# Mutating a minibinder against a Rieske domain protein

The target was a Rieske (2Fe-2S) domain protein from Acidimicrobiaceae.

Target sequence: MAVVGRVEDFVDAKPRAVEVDGHPVCVVRIGDRFFAVDDICSHAHYRLSEGDVYEEELEIECWKHGSTFSLLDGRPQSLPATRPIGVHRISVREDGSVEVELGGDK

Starting binder sequence: GIEAALRFAYSIYQRRPSALPLKEEFRYARLFRERYGLSEKQAYALLSAINQAARRLKKGKIKKKPTPEEFRKQYDFFAQ

Modelled complex:
């Protein structure tokens, strides 16, 4: 579990790369909701935090090959990616800190 | 070839400006490979170009459908 910033540090629909316990994580804020997923695309080693977020669909797109993933469950929504990415727990503390806890599944 | 596949892929986007479901992506990928002789990478790049154009238009990131030339440029990028 790690504090990755404050609520106000996250711009709506603008993904942000952070590191949690040595793992690259992509944090996305959409309104009052926060999402945390692996920052490395499962298809290739490009960072999802460098791509576009589609707020209505709750998806993030890899800029290099156009794969998209659900921010909710990490499942790929378009080719070429066929493997899911990790989804992590994210919450806002009372003091406005945003915390990420890596998912327990390996 | 690739020139005919590009025209066909663009027509798919024009008929249905929405992202293709994964099942349809697999079907078109097979068609591009078998009928047009494309590599797997080329087939996926065409599909990514279709889907990105549809997603960006729906979001309002672009106000008009890409021209065939703009579509080809995006394909070229994805196929690298």
């Amino acid at each position: 579990m790690a504090v990755v910033g404050r609520v106000e540090d996250f711009v709506d629909a603008k993904p942000r790369a952070v590191e949690v316990d040595g793992h690259p994580v992509c944090v996305v804020r959409i309104g009052d909701r926060f999402f945390a997923v692996d920052d490395i695309c499962s298809h290739a080693h490009y960072r999802l935090s460098e791509g576009d977020v589609y707020e209505e669909e709750l998806e993030i797109e890899c800029w290099k090959h156009g794969s998209t993933f659900s921010l909710l469950d990490g499942r790929p929504q378009s080719l070429p990616a066929t493997r899911p990415i990790g989804v992590h727990r994210i919450s806002v503390r009372e003091d406005g800190s945003v915390e990420v806890e890596l998912g327990g599944d390996k | 070839g690739i020139e005919a596949a590009l025209r066909f892929a663009y027509s798919i986007y024009q008929r249905r400006p929405s992202a293709l479901p994964l099942k349809e992506e697999f079907r078109y990928a097979r068609l591009f490979r078998e009928r047009y002789g494309l590599s797997e990478k080329q087939a996926y790049a065409l599909l990514s170009a279709i889907n990105q154009a549809a997603r960006r238009l729906k979001k309002g990131k672009i106000k008009k459908k890409p021209t065939p030339e703009e579509f080809r440029k995006q394909y070229d990028f994805f196929a690298q």

All structures and binding outcomes here were predicted by computation, and none was measured.

## 1. R55I

Predicted engagement of the target waned sharply with R55I. In the starting design, R55 on binder helix 3 lay against target Y54 and T68 and formed a salt bridge with target E61. The variant could not be placed reliably on the target. Isoleucine has neither arginine's reach nor its charge, which probably accounted for the loss. The starting design remained the running best.

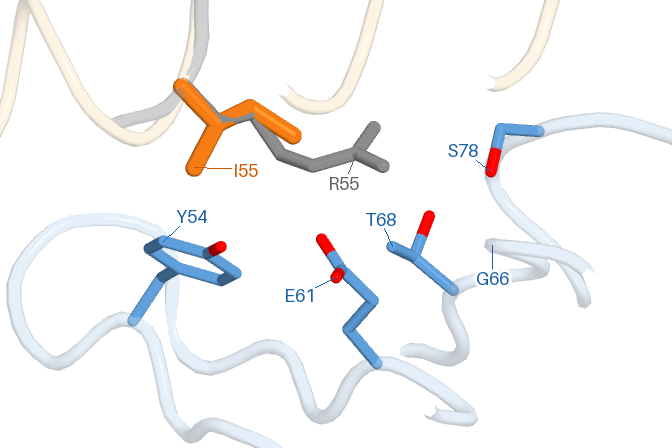
R55I laid onto the earlier design's pose, with the old side chain gray, the new one orange, and target Y54, E61, G66, T68 and S78 blue. Throughout, dashed lines are the polar contacts of just the one model drawn; the text goes by what most predictions agree on, which may be fewer bonds.

## 2. L22W

When L22W was introduced into the running best, modelled binding declined. L22, on binder helix 2, rested on the target loop at Q77, S78 and L79. Tryptophan kept those neighbours and also reached target P76, so the contacts alone did not explain the decline. The mutation was not kept.

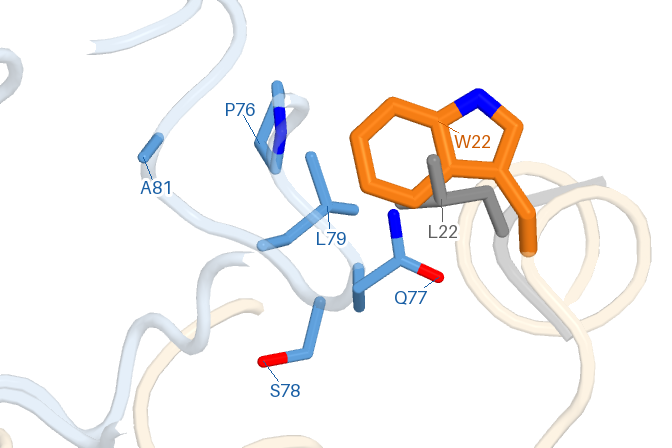
L22W beside target P76, Q77, S78, L79 and A81.

## 3. L47F

The binder bearing L47F was predicted to stick far worse than the running best. L47 on binder helix 3 only grazed target L79, yet phenylalanine left the complex without a dependable pose. The larger, stiffer ring may have crowded the interface or disturbed the binder's own packing.

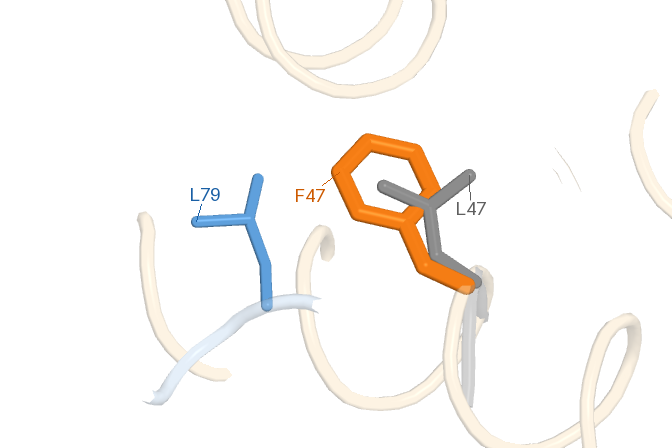
L47F next to target L79.

## 4. Q52N+F77S

Q52N+F77S appeared, in the prediction, to impair binding. On binder helix 3, asparagine preserved the hydrogen bond from position 52 to target E61. On helix 4, F77 had lain against target W63 and K64, whereas serine merely brushed that lysine. Losing the aromatic surface seemed the likelier cause, although neither mutation was tried alone.

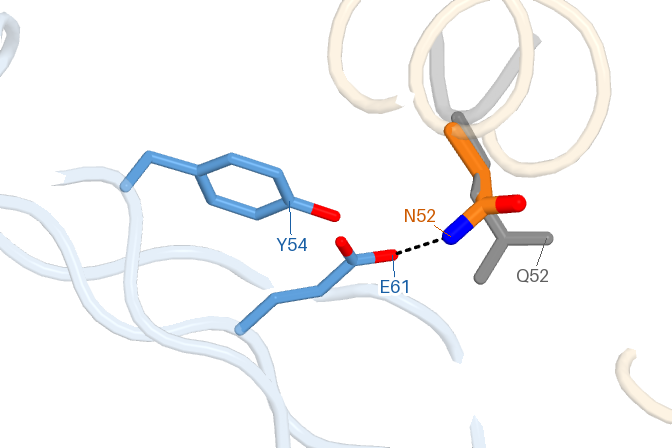
Q52N with target Y54 and E61.

## 5. E25Q

Our model estimated that E25Q boosted binding, and this variant became the running best. E25 on binder helix 2 had sat against target S78 and L79 and hydrogen-bonded to the L79 backbone. Glutamine retained all this and added a hydrogen bond to the backbone of target Q77, while binder L22 eased off target S78.

An amide can both donate and accept hydrogen bonds, whereas a charged carboxylate only accepts them and costs more to strip of water. That plausibly made glutamine the better partner for exposed loop backbone.

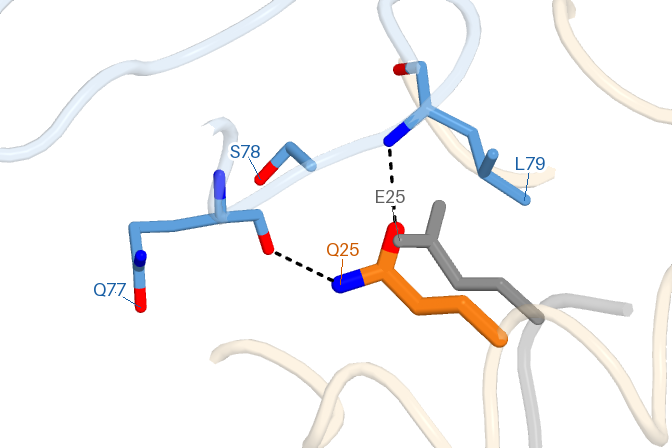
E25Q alongside target Q77, S78 and L79.

## 6. S18D+Y44L

The S18D+Y44L variant was computed to engage the target less strongly than the running best did. Position 18, in a binder loop, made no persistent target contact as either residue. On helix 3, leucine met target L79 and P80 just as Y44 had. These unchanged contacts offered no explanation, and either mutation could have been responsible.

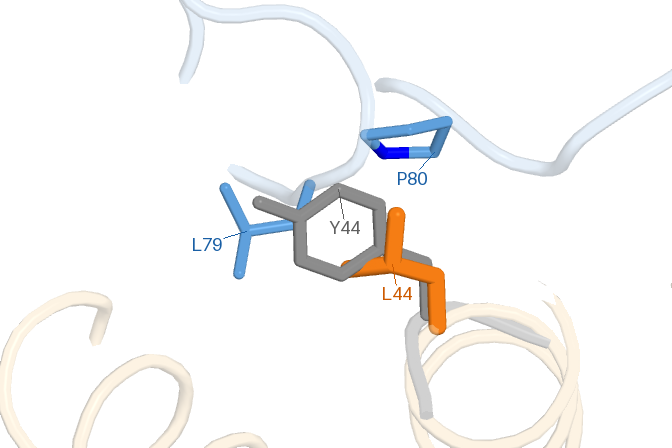
Y44L with target L79 and P80.

## 7. K59L+Q80F

Modelled engagement fell steeply with K59L+Q80F. K59 on binder helix 3 had leaned on target Y54, hydrogen-bonded to the backbone of target V53 and paired with target E55. Q80, at the binder's C-terminus, only skimmed target K64 and H65. No trustworthy pose emerged for the variant. Leucine cannot make lysine's polar interactions, making K59L the natural suspect, but Q80F may have contributed.

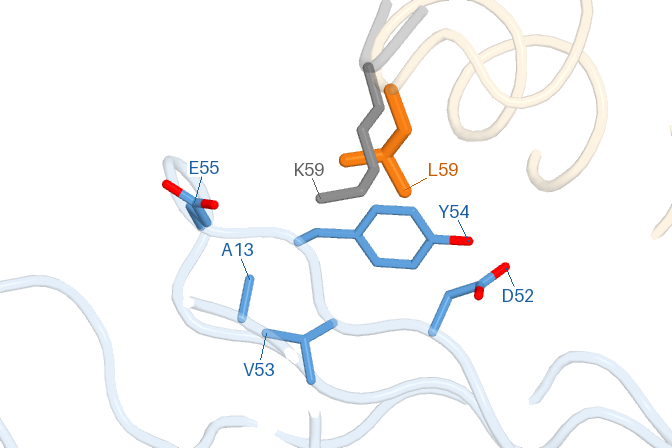
K59L among target A13, D52, V53, Y54 and E55.

## 8. A29E+K59R

When A29E+K59R was introduced, predicted binding dropped severely. A29 on binder helix 2 had no lasting target contact, and glutamate brought a charge to the edge of hydrophobic target L79. Arginine at 59 stayed on target Y54 but traded the V53 and E55 interactions for packing against E56 and salt bridges with E56 and E57. Binder R55 also came away from target T68. The longer side chain may have shifted this polar network, though its effect could not be separated from that of A29E.

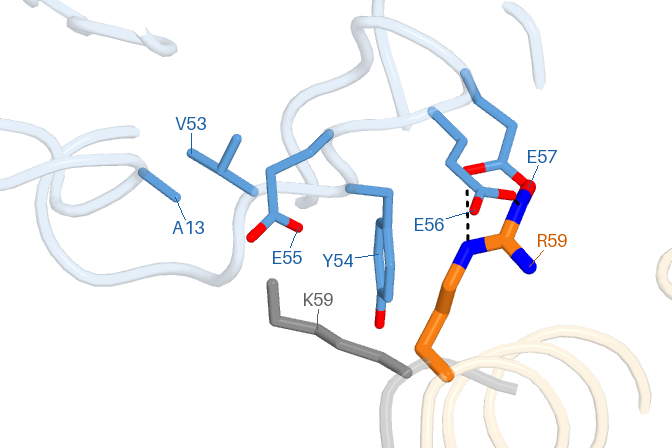
K59R with target A13, V53, Y54, E55, E56 and E57.

## 9. L47T+K59I

The binder carrying L47T+K59I was expected to hold the target less well than the running best. Both mutations lay on helix 3. Threonine gave up the light contact with target L79, and isoleucine kept target Y54 but lost the bonds to V53 and E55. Binder S48 gained a hydrogen bond to the target L79 backbone, while binder R55 lost its bond to the target G66 backbone. This again suggested a preference for lysine at 59, without isolating it.

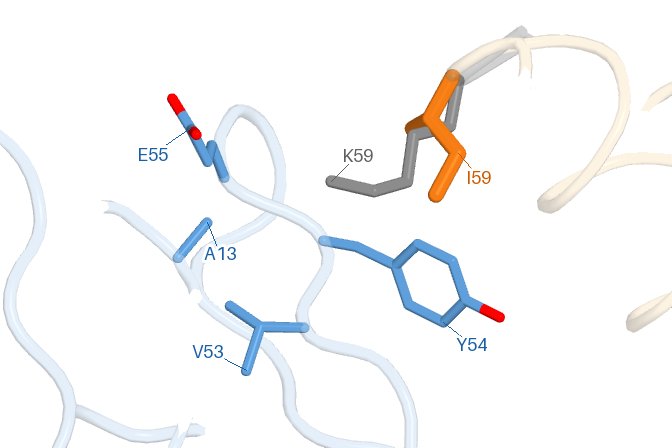
K59I near target A13, V53, Y54 and E55.

## 10. R55W

The R55W variant was predicted to engage the target far less strongly than the running best did. In that design, binder R55 contacted target Y54, T68 and E61, and also hydrogen-bonded to target S78 and the G66 backbone. With tryptophan, no convincing arrangement of the complex was found. An indole offers plenty of surface, but presumably could not replace a charged group that donates hydrogen bonds in several directions.

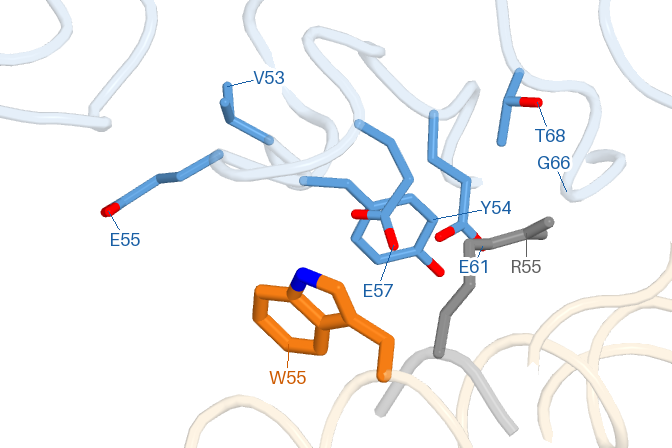
R55W amid target V53, Y54, E55, E57, E61, G66 and T68.

## 11. Y44N+K64R

Y44N+K64R strengthened binding by our model's estimate, and both mutations joined E25Q in the running best. On binder helix 3, the smaller asparagine kept tyrosine's contact with target P80 and let go of L79. Binder position 64, in a loop, had no regular target contact before or after, and binder R56 lost a salt bridge with target D52. Since contacts were only lost, they did not account for the gain, and neither mutation could be credited alone.

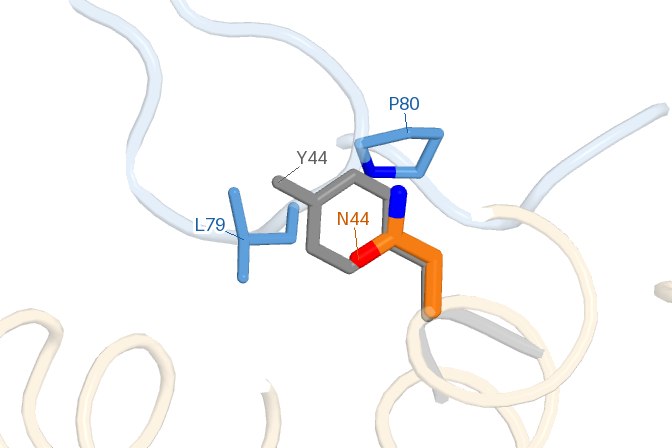
Y44N beside target L79 and P80.

## 12. F26L

In the model, F26L appeared to weaken binding. Both residues, on binder helix 2, nestled against target L79. With the partner unchanged, the difference may have lain in how fully the broad phenyl ring covered that hydrophobic side chain.

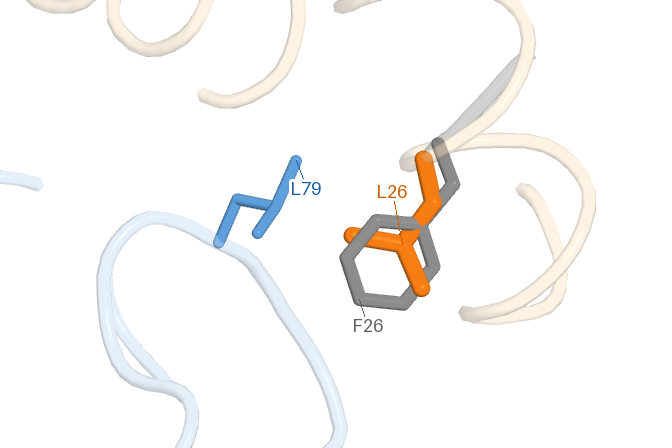
F26L against target L79.

## 13. A29D

Computed engagement of the target waned with A29D. In the running best, A29 on binder helix 2 just grazed target L79, and aspartate pressed against it more fully. The added contact probably came at a price, since a carboxylate beside a leucine loses water without gaining a polar partner. The earlier variant containing A29E fitted the same reading.

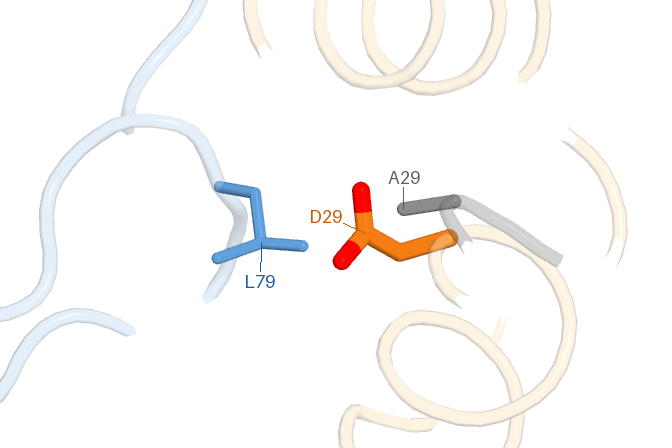
A29D next to target L79.

## 14. Q25F

When Q25F was put into the running best, predicted binding declined drastically. Binder Q25 had hydrogen-bonded to the backbone of target Q77 and L79 while resting on S78 and L79. The variant had no reliable binding geometry. Phenylalanine is bulky and its side chain cannot make those bonds, supporting the idea that this site called for a polar group.

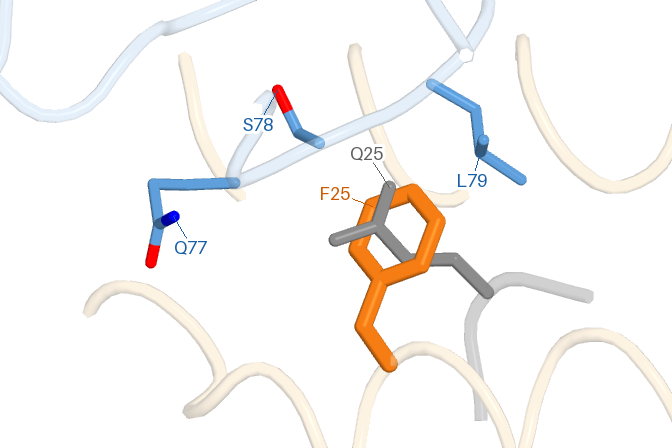
Q25F with target Q77, S78 and L79.

## 15. R55M

The binder bearing R55M was modelled as sticking far worse than the running best. Methionine lay against target Y54 and E57 but lost arginine's contacts with T68, E61 and G66. Nearby, binder K58 lost its salt bridge with target E56, and binder K59 its bonds to target V53 and E55.

Binder R56 picked up salt bridges with target D52 and E61, and binder L22 regained target S78, apparently without compensating. Branched, aromatic and flexible hydrophobic replacements had all fared badly at 55, which pointed to the guanidinium group itself.

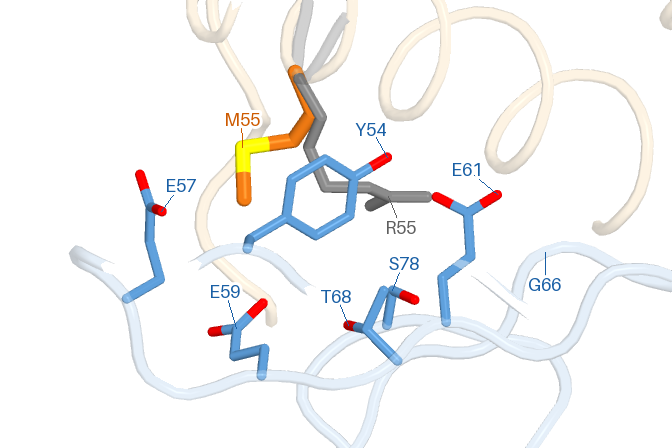
R55M among target Y54, E57, E59, E61, G66, T68 and S78.

## 16. K61R

K61R appeared to have essentially no effect on predicted binding. Either residue in this binder loop formed a salt bridge with target D52, suggesting that the two cations served about equally. Binder R56 also regained its bridge to D52, to no evident benefit, and the running best kept lysine.

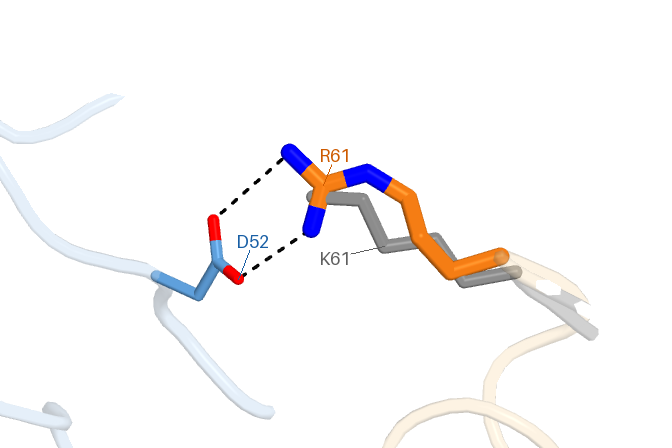
K61R opposite target D52.

## 17. L22W

Our model estimated that L22W now improved binding, and the variant became the running best. In the preceding design, binder L22 made only glancing contact with target P76, Q77, S78 and L79. Tryptophan settled against that whole stretch, while binder Q25 stopped packing against target S78.

The same mutation had lowered predicted binding in variant 2, with the same tryptophan contacts. Since then the binder had acquired E25Q, Y44N and K64R, and leucine's contact with the loop had loosened. Those mutations may have made room for the indole, though which of them mattered was unresolved.

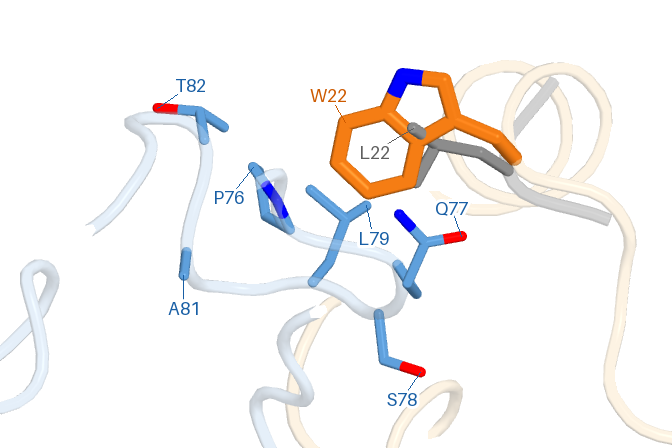
L22W with target P76, Q77, S78, L79, A81 and T82.

## The final design

The overall best design carried L22W+E25Q+Y44N+K64R. It was predicted to bind far better than the starting design, with a confidently modelled interface.

Final binder sequence: GIEAALRFAYSIYQRRPSALPWKEQFRYARLFRERYGLSEKQANALLSAINQAARRLKKGKIKRKPTPEEFRKQYDFFAQ

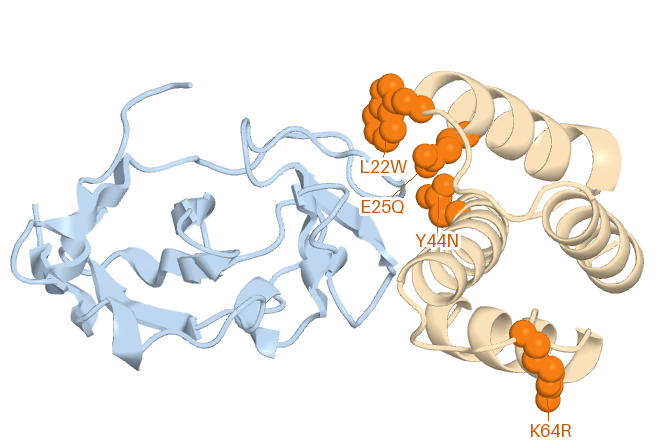
The whole final complex, with the target pale blue, the binder pale orange, and the side chains that differ from the start as orange spheres.

## What the predictions favored

At the target loop from P76 to P80, the predictions favored aromatic cover around a neutral hydrogen-bonding group. Binder W22 spread across the loop, though it helped only in the later background. Binder F26 covered target L79, and the amide of binder Q25 bonded to the loop backbone. Binder N44 met target P80, but was tested only together with K64R.

At the acidic target surface from D52 to E61, they favored long, positively charged side chains. Binder R55 was the clearest requirement, combining packing against target Y54 with a salt bridge to E61. Lysine seemed preferable at binder position 59, on the evidence of double mutants only, while lysine or arginine served at 61. Binder S48, K58 and F78 also contacted the target but were never varied, and binder Q52 and F77 were changed only as a pair, which argued tentatively for keeping a ring against target W63 and K64.

The binder changes to avoid, by these predictions, were hydrophobic replacements at 55 and probably 59, phenylalanine at 25 or 47, leucine at 26, and an acidic side chain at 29 beside target L79.